Designing a minibinder against TsaE

Our target is the tRNA threonylcarbamoyladenosine biosynthesis protein TsaE, from a candidate division Zixibacteria bacterium: MEPISFLSDSEQKTQELAEDFARELQKGSLVALTGQLGAGKTVFARGLCRGLGFEGIVSSPSYTLVNIYKGRFRINHVDLYRIENTDEIADLDPDELFYPEGVTIIEWAEKIKQMLPARKWIIYLELAGKNKRRIEIFDSVWPDKIG

We start from this minibinder of 89 residues: MTKKEKAVKDFTYLAEDVGVEVTRKGGKLSVKPAKDDKEEGLKKIDAKIENVKQISAKRMKKALPMLKLMKKALKDGSEVDIEEVLKNQ

Predicted structure:
């Protein structure tokens, strides 16, 4: 159960890694993006969306909590940075978000660990230098270090 | 937090979603594009308006009026009256 681990030395490399990882995604996939502020979650989300065939504007939906894009599938892009309680999730159609027809990508997903379905990709991004990031990919099981 | 403080906070958070900077001066909010690129700012606001229409009615009803005020202000350089933001809370 060791995670797949990558080092990235640029935003472009981070986006390319995400674009390549998107090949593992299928209808119903949920991707939990985790890591500290500035670790590259939105850059990774942009790469996933590009790999899923969406070429439009990808930006963090920190106030609206959800953006919806159309790639090969419907893409739900969720950002929980600013949530203050889980009641706000109920307003967002949690059945579609957690059991999507297409793909759901959630930034700050560790805030709602207990609400997420059992099957999910967990992606942890952390700073590893000025322009360097470490990216770890876990299948379904939260590693202890994600708080 | 007062209703005005919440309205300014919500407007500012939404502006950040679309790359728009907000400065408060009294009862007014000034807006400008984060990268000094007005055309890009307007494109991001338009994209957000279309996205908001696809999410829950509650979030749409709150966000859509603010985005329209923001778009107008960015387009013509006018300020946003905080009382107008409050009307749609």

The site centres on a target loop running from P61 to L65, with Y63 in the middle. The binder's first helix meets that loop and the target's R82. Its second helix lies against the adjoining target strand at N67 and I68, and its third reaches the target's E88, D91 and L92. Every structure and binding effect we discuss is computed, not measured.

We begin with N51D. In the binder's second helix, N51 rests against the target's N67 and hydrogen-bonds to the backbone of I68. The result is a large predicted loss, and the mutant cannot be placed on the target with confidence. Aspartate has nearly the same shape, so the likely trouble is its charge or the missing amide hydrogen-bond donor.

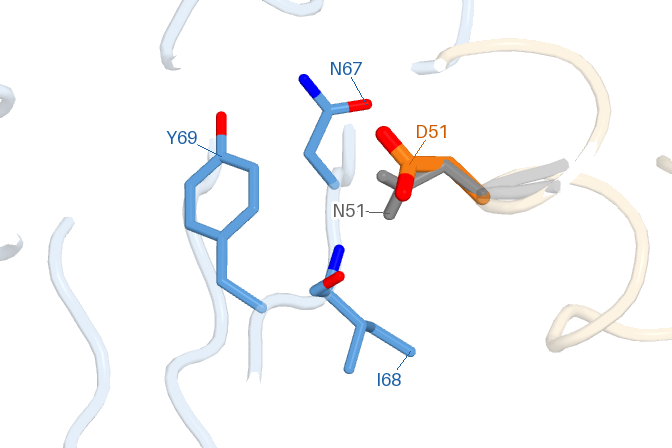
N51D is overlaid on the earlier design's pose near target N67, I68 and Y69, with the old side chain gray, the new one orange and target residues blue. The close-ups each come from a single predicted structure, whose polar contacts are dashed; the text follows the consensus of the predictions, so the two can differ.

K58L changes a third-helix lysine that lies against the target's D91 and forms a salt bridge with it. Predicted affinity is lower than for the starting design, still our running best. Leucine only grazes D91, and a new contact between binder R59 and target T64 apparently cannot make up for the lost charge pair.

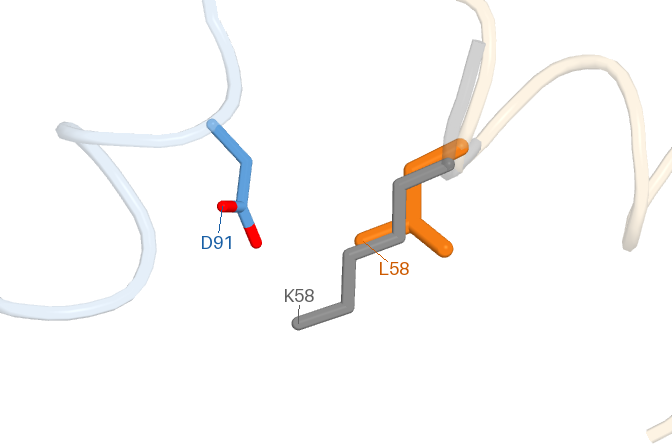
K58L is shown beside the target's D91.

On the first helix, E16K reverses the charge of a glutamate that pairs with the target's R82. The modelled interaction gets weaker. Lysine finds no lasting partner, presumably because a positive side chain has little to offer a nearby arginine.

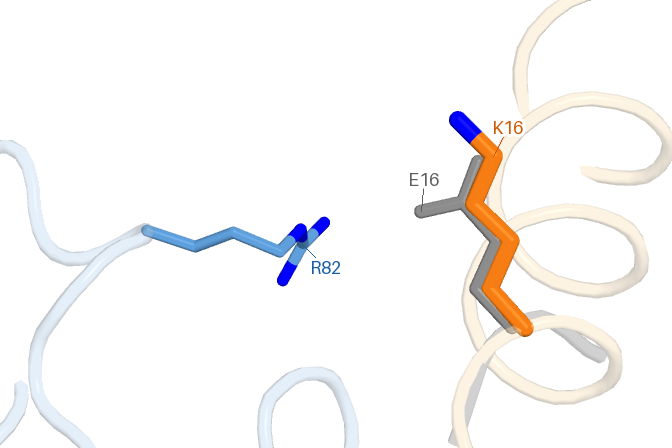
Here we see E16K with the target's R82.

L14Q replaces a leucine on the same helix that sits against the target's Y63. This mutant is a much poorer predicted binder, with no reliable bound arrangement. A polar amide is probably a poor substitute for hydrocarbon against the aromatic ring.

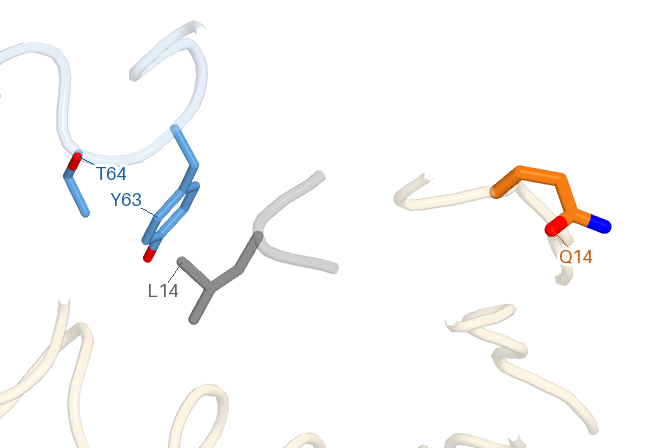
L14Q is overlaid on the earlier design's pose, next to target Y63 and T64.

One helical turn earlier, the binder's D10 also touches the target's Y63, and the next mutation is D10T. Predicted affinity is far lower, and the binder's position becomes uncertain. Threonine removes a charge and adds a branch close to the helix backbone, and either could unsettle the fit.

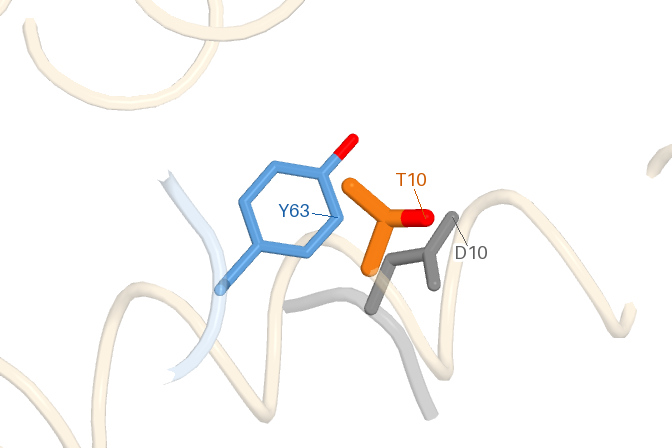
D10T appears alongside the target's Y63.

D10Q gives that same neighbour of Y63 a longer, neutral side chain. We get a predicted loss. Glutamine still touches Y63, but the surroundings shift. Binder D17 trades a hydrogen bond to target S62 for one to the T64 backbone, and binder R59 leaves target L65. Binder Q54 gains a backbone hydrogen bond to target R74, while binder I55 reaches target L92. Both replacements fall short, which suggests that aspartate's charge or shape suits this spot.

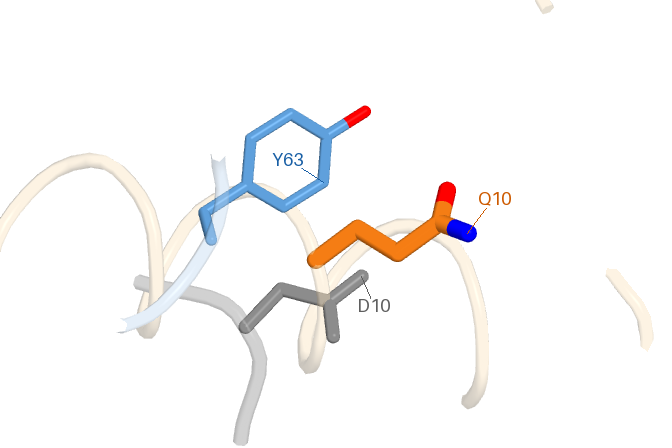
The view shows D10Q and the target's Y63.

Now consider D17S. This first-helix aspartate nestles against target P61, S62 and Y63, hydrogen-bonding to the backbone of the latter two and to the S62 side chain. The modelled interaction gets much weaker, and no dependable complex emerges. A carboxylate can accept several hydrogen bonds at once, a job serine is probably too short and too limited to take over.

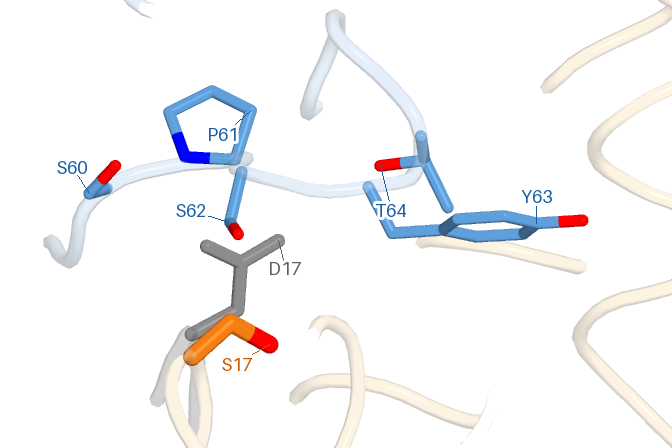
D17S is drawn with the target loop from S60 to T64.

With L14Y, an aromatic ring replaces the binder leucine that touches target Y63. The predicted loss is large, leaving no trustworthy placement to inspect. Aromatic rings can stack, but this position may lack room for another ring and its hydroxyl.

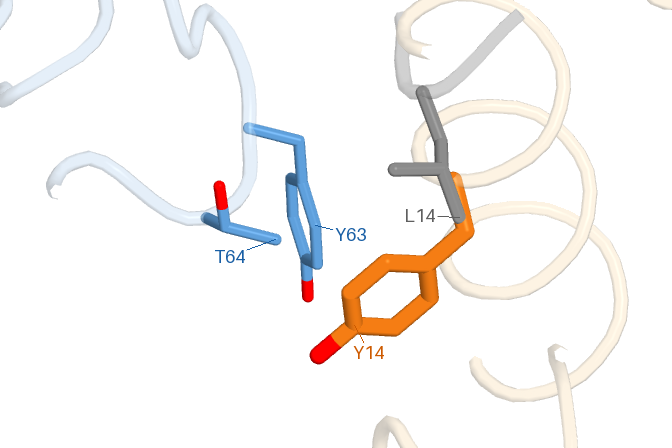
L14Y is shown near target Y63 and T64.

R59F takes us to the third helix. The arginine hydrogen-bonds to the target's Y63 backbone, lies against L65 and L92, and forms a salt bridge with E88. The mutant is a poorer predicted binder. Phenylalanine contacts target T64 and L92 but makes neither polar link, so packing alone seems insufficient here.

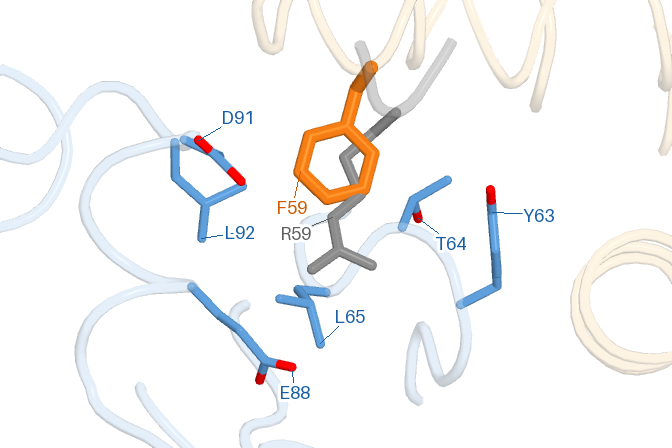
R59F sits among target Y63, T64, L65, E88, D91 and L92.

D17F puts a phenyl ring in place of the aspartate that hydrogen-bonds to the target's S62 and Y63. Predicted affinity is much lower, and the binder has no convincing position. With both a small polar residue and a large nonpolar one faring badly, the likely common cause is the loss of the carboxylate's hydrogen bonds.

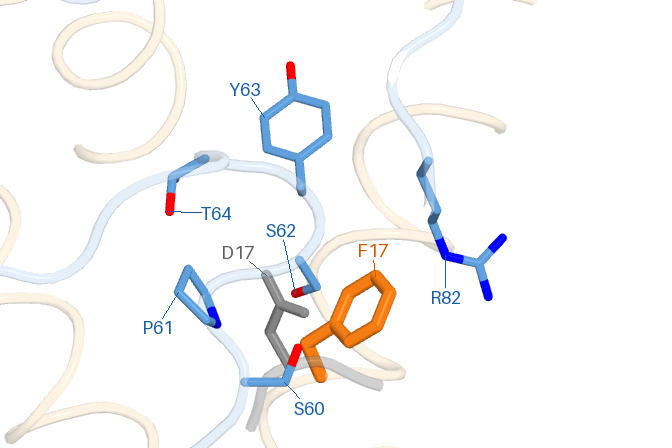
D17F appears with target residues S60 to T64 and R82.

L14M exchanges the leucine beside target Y63 for a flexible, unbranched hydrophobic residue. The modelled interaction gets weaker. Methionine touches both Y63 and T64, binder Y13 and E16 pick up contacts with target S62, and binder D17 swaps a hydrogen bond to S62 for one to the T64 backbone. Meanwhile, binder N51 and R59 lose their packing against target N67 and L65, respectively. Hydrophobic character may preserve the complex, with leucine's shape seating it better.

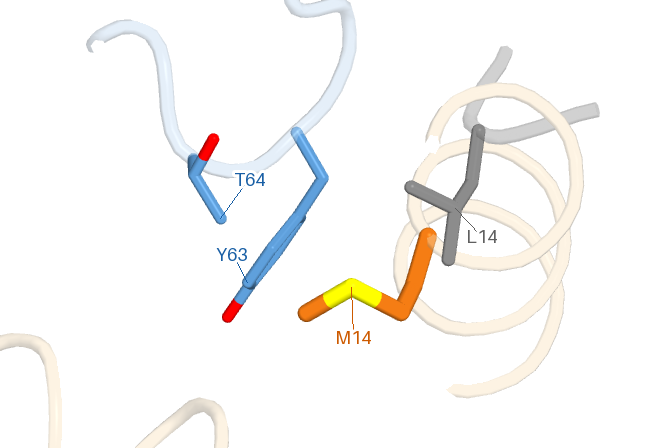
Here L14M is drawn with target Y63 and T64.

L14R brings a long, charged side chain to that same contact with Y63. This is a large predicted loss, with no well-defined complex. Taken together, the replacements suggest that position 14 needs a compact nonpolar group. The starting design remains the running best.

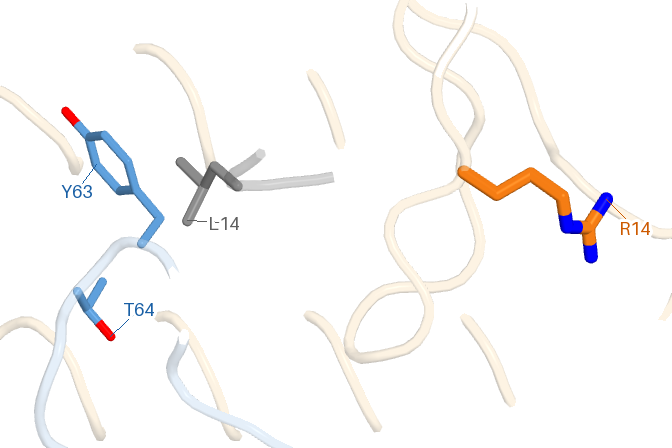
L14R is overlaid on the earlier design's pose beside target Y63 and T64.

Next door, Y13D changes a binder tyrosine that leans on the target's Y63 and R82. We see a predicted gain. Aspartate keeps both contacts and adds a salt bridge to R82, so complementary charge probably matters more here than aromatic bulk. Y13D is carried forward in the new running best.

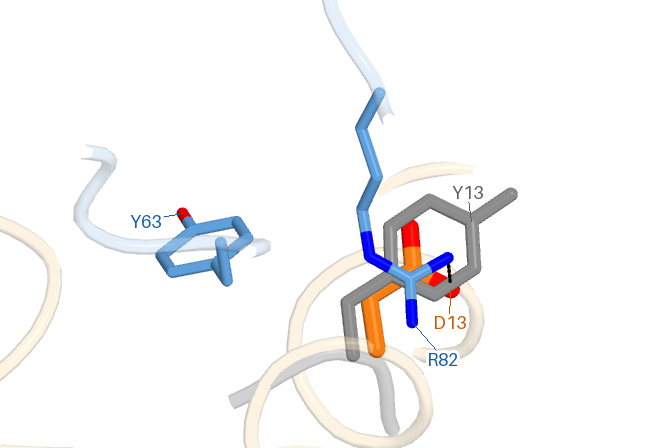
Y13D is shown with the target's Y63 and R82.

On that background, E16L+D17Q alters both the glutamate paired with target R82 and the aspartate that grips the loop at S62 and Y63. The mutant is a far poorer predicted binder and cannot be positioned reliably, so neither mutation is kept. Removing both negative charges plausibly undoes the polar contacts, although we cannot divide the blame between them.

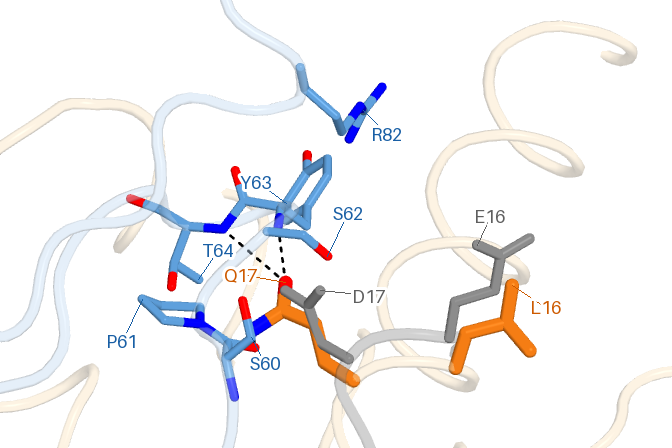
E16L+D17Q is drawn with target residues S60 to T64 and R82.

K48Q changes a second-helix lysine that hydrogen-bonds to target T64 and N67 and also rests against T64. Predicted affinity is higher, and K48Q joins Y13D in the running best. Glutamine keeps both hydrogen bonds without the packing. Binder D17 also stops packing against target Y63, and binder N51 loses its hydrogen bond to the target's I68 backbone. The contacts do not explain the improvement, though a neutral amide may be cheaper to bury than a charged amine.

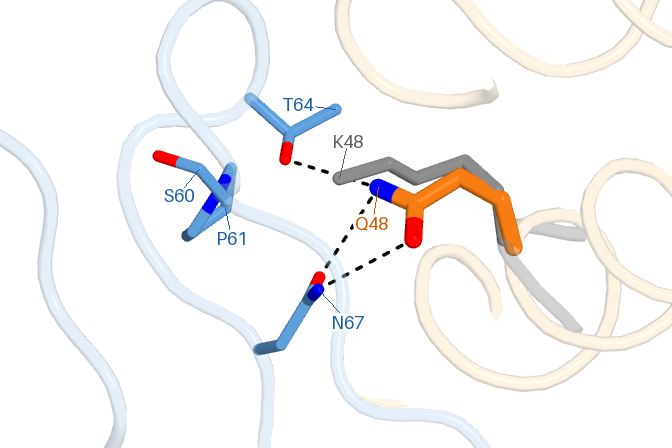
K48Q appears near target S60, P61, T64 and N67.

R59H+M66E changes the third helix in two places. In the running best, R59 lies against target L65 and L92, and M66 touches target Y63. The modelled interaction gets far weaker, and the pair is dropped. Histidine only brushes Y63, T64, L65 and L92, and glutamate makes no persistent contact, although binder M60 now meets target T64. Shorter reach at 59, a charge in place of nonpolar packing at 66, or both could be responsible.

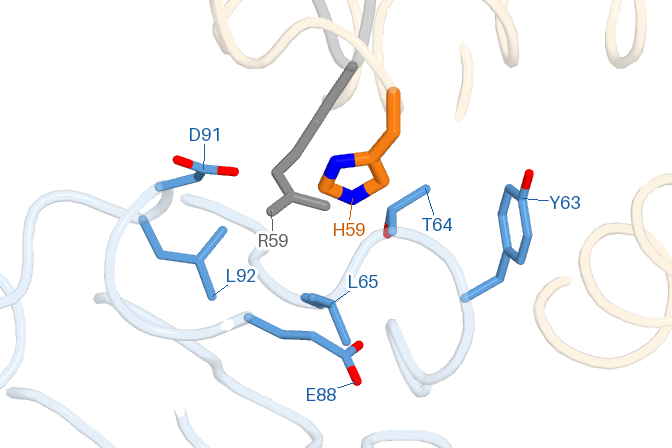
R59H is shown with target Y63, T64, L65, E88, D91 and L92.

In I55M+N88K, one mutation replaces a binder loop isoleucine that touches target T64 and V66. The other replaces a fourth-helix asparagine with no stable target contact. This mutant is a better predicted binder, and both mutations are kept. Methionine lies along target V66 and I68, while K88 still has no regular partner. Binder M60 and A63 gain contacts with target T64 and Y63, respectively, and binder K9 no longer sits near the like charge of target R82. Repacking around the methionine is a plausible reason, but neither mutation is tested alone, so the credit belongs to the pair.

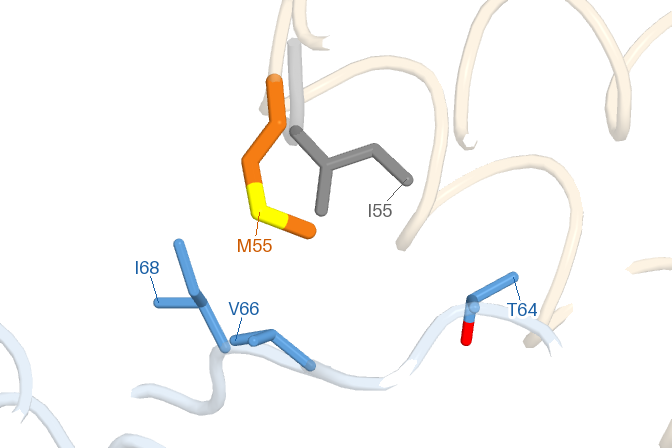
I55M is drawn beside target T64, V66 and I68.

The best design overall is Y13D+K48Q+I55M+N88K, a far better predicted binder than the start, with a confidently modelled interface: MTKKEKAVKDFTDLAEDVGVEVTRKGGKLSVKPAKDDKEEGLKKIDAQIENVKQMSAKRMKKALPMLKLMKKALKDGSEVDIEEVLKKQ

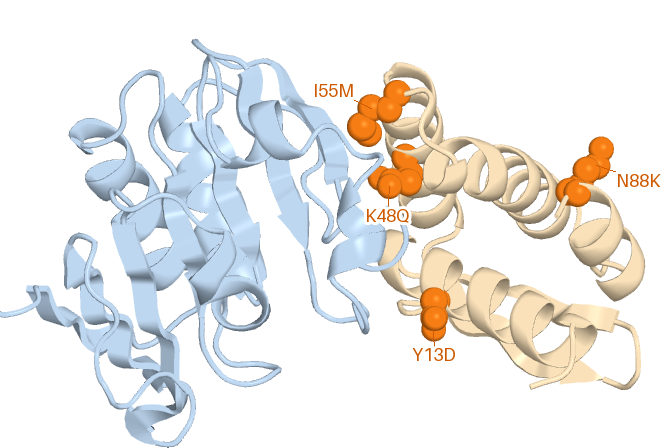
The whole final complex shows the target in pale blue and the binder in pale orange, with side chains that differ from the start as orange spheres.

So what does this target want from a binder? The predictions favor an acidic face on the first helix. Binder D17 hydrogen-bonds to the target loop at S62 and Y63, while binder D13 and E16 pair with target R82. They also favor close packing around target Y63, supplied by the binder's D10, D13, L14, A63 and M66. Aspartate is the best residue tried at position 10, and leucine the best at 14.

Along the target strand, the predictions favor neutral amides at binder positions 48 and 51, with binder Q54 hydrogen-bonding to the I68 backbone. Nonpolar side chains complete this region, with binder M55 on target V66 and I68, M60 on target T64, and A47 on target I57. At binder position 59 they favor arginine, which combines packing with a backbone hydrogen bond and a salt bridge to target E88.

The changes to avoid, on these predictions, are polar or bulky replacements for L14, giving up the aspartate at 10 or 17, a positive charge at 16, a negative charge at 51, and trading the charged side chains at 58 or 59 for purely hydrophobic ones.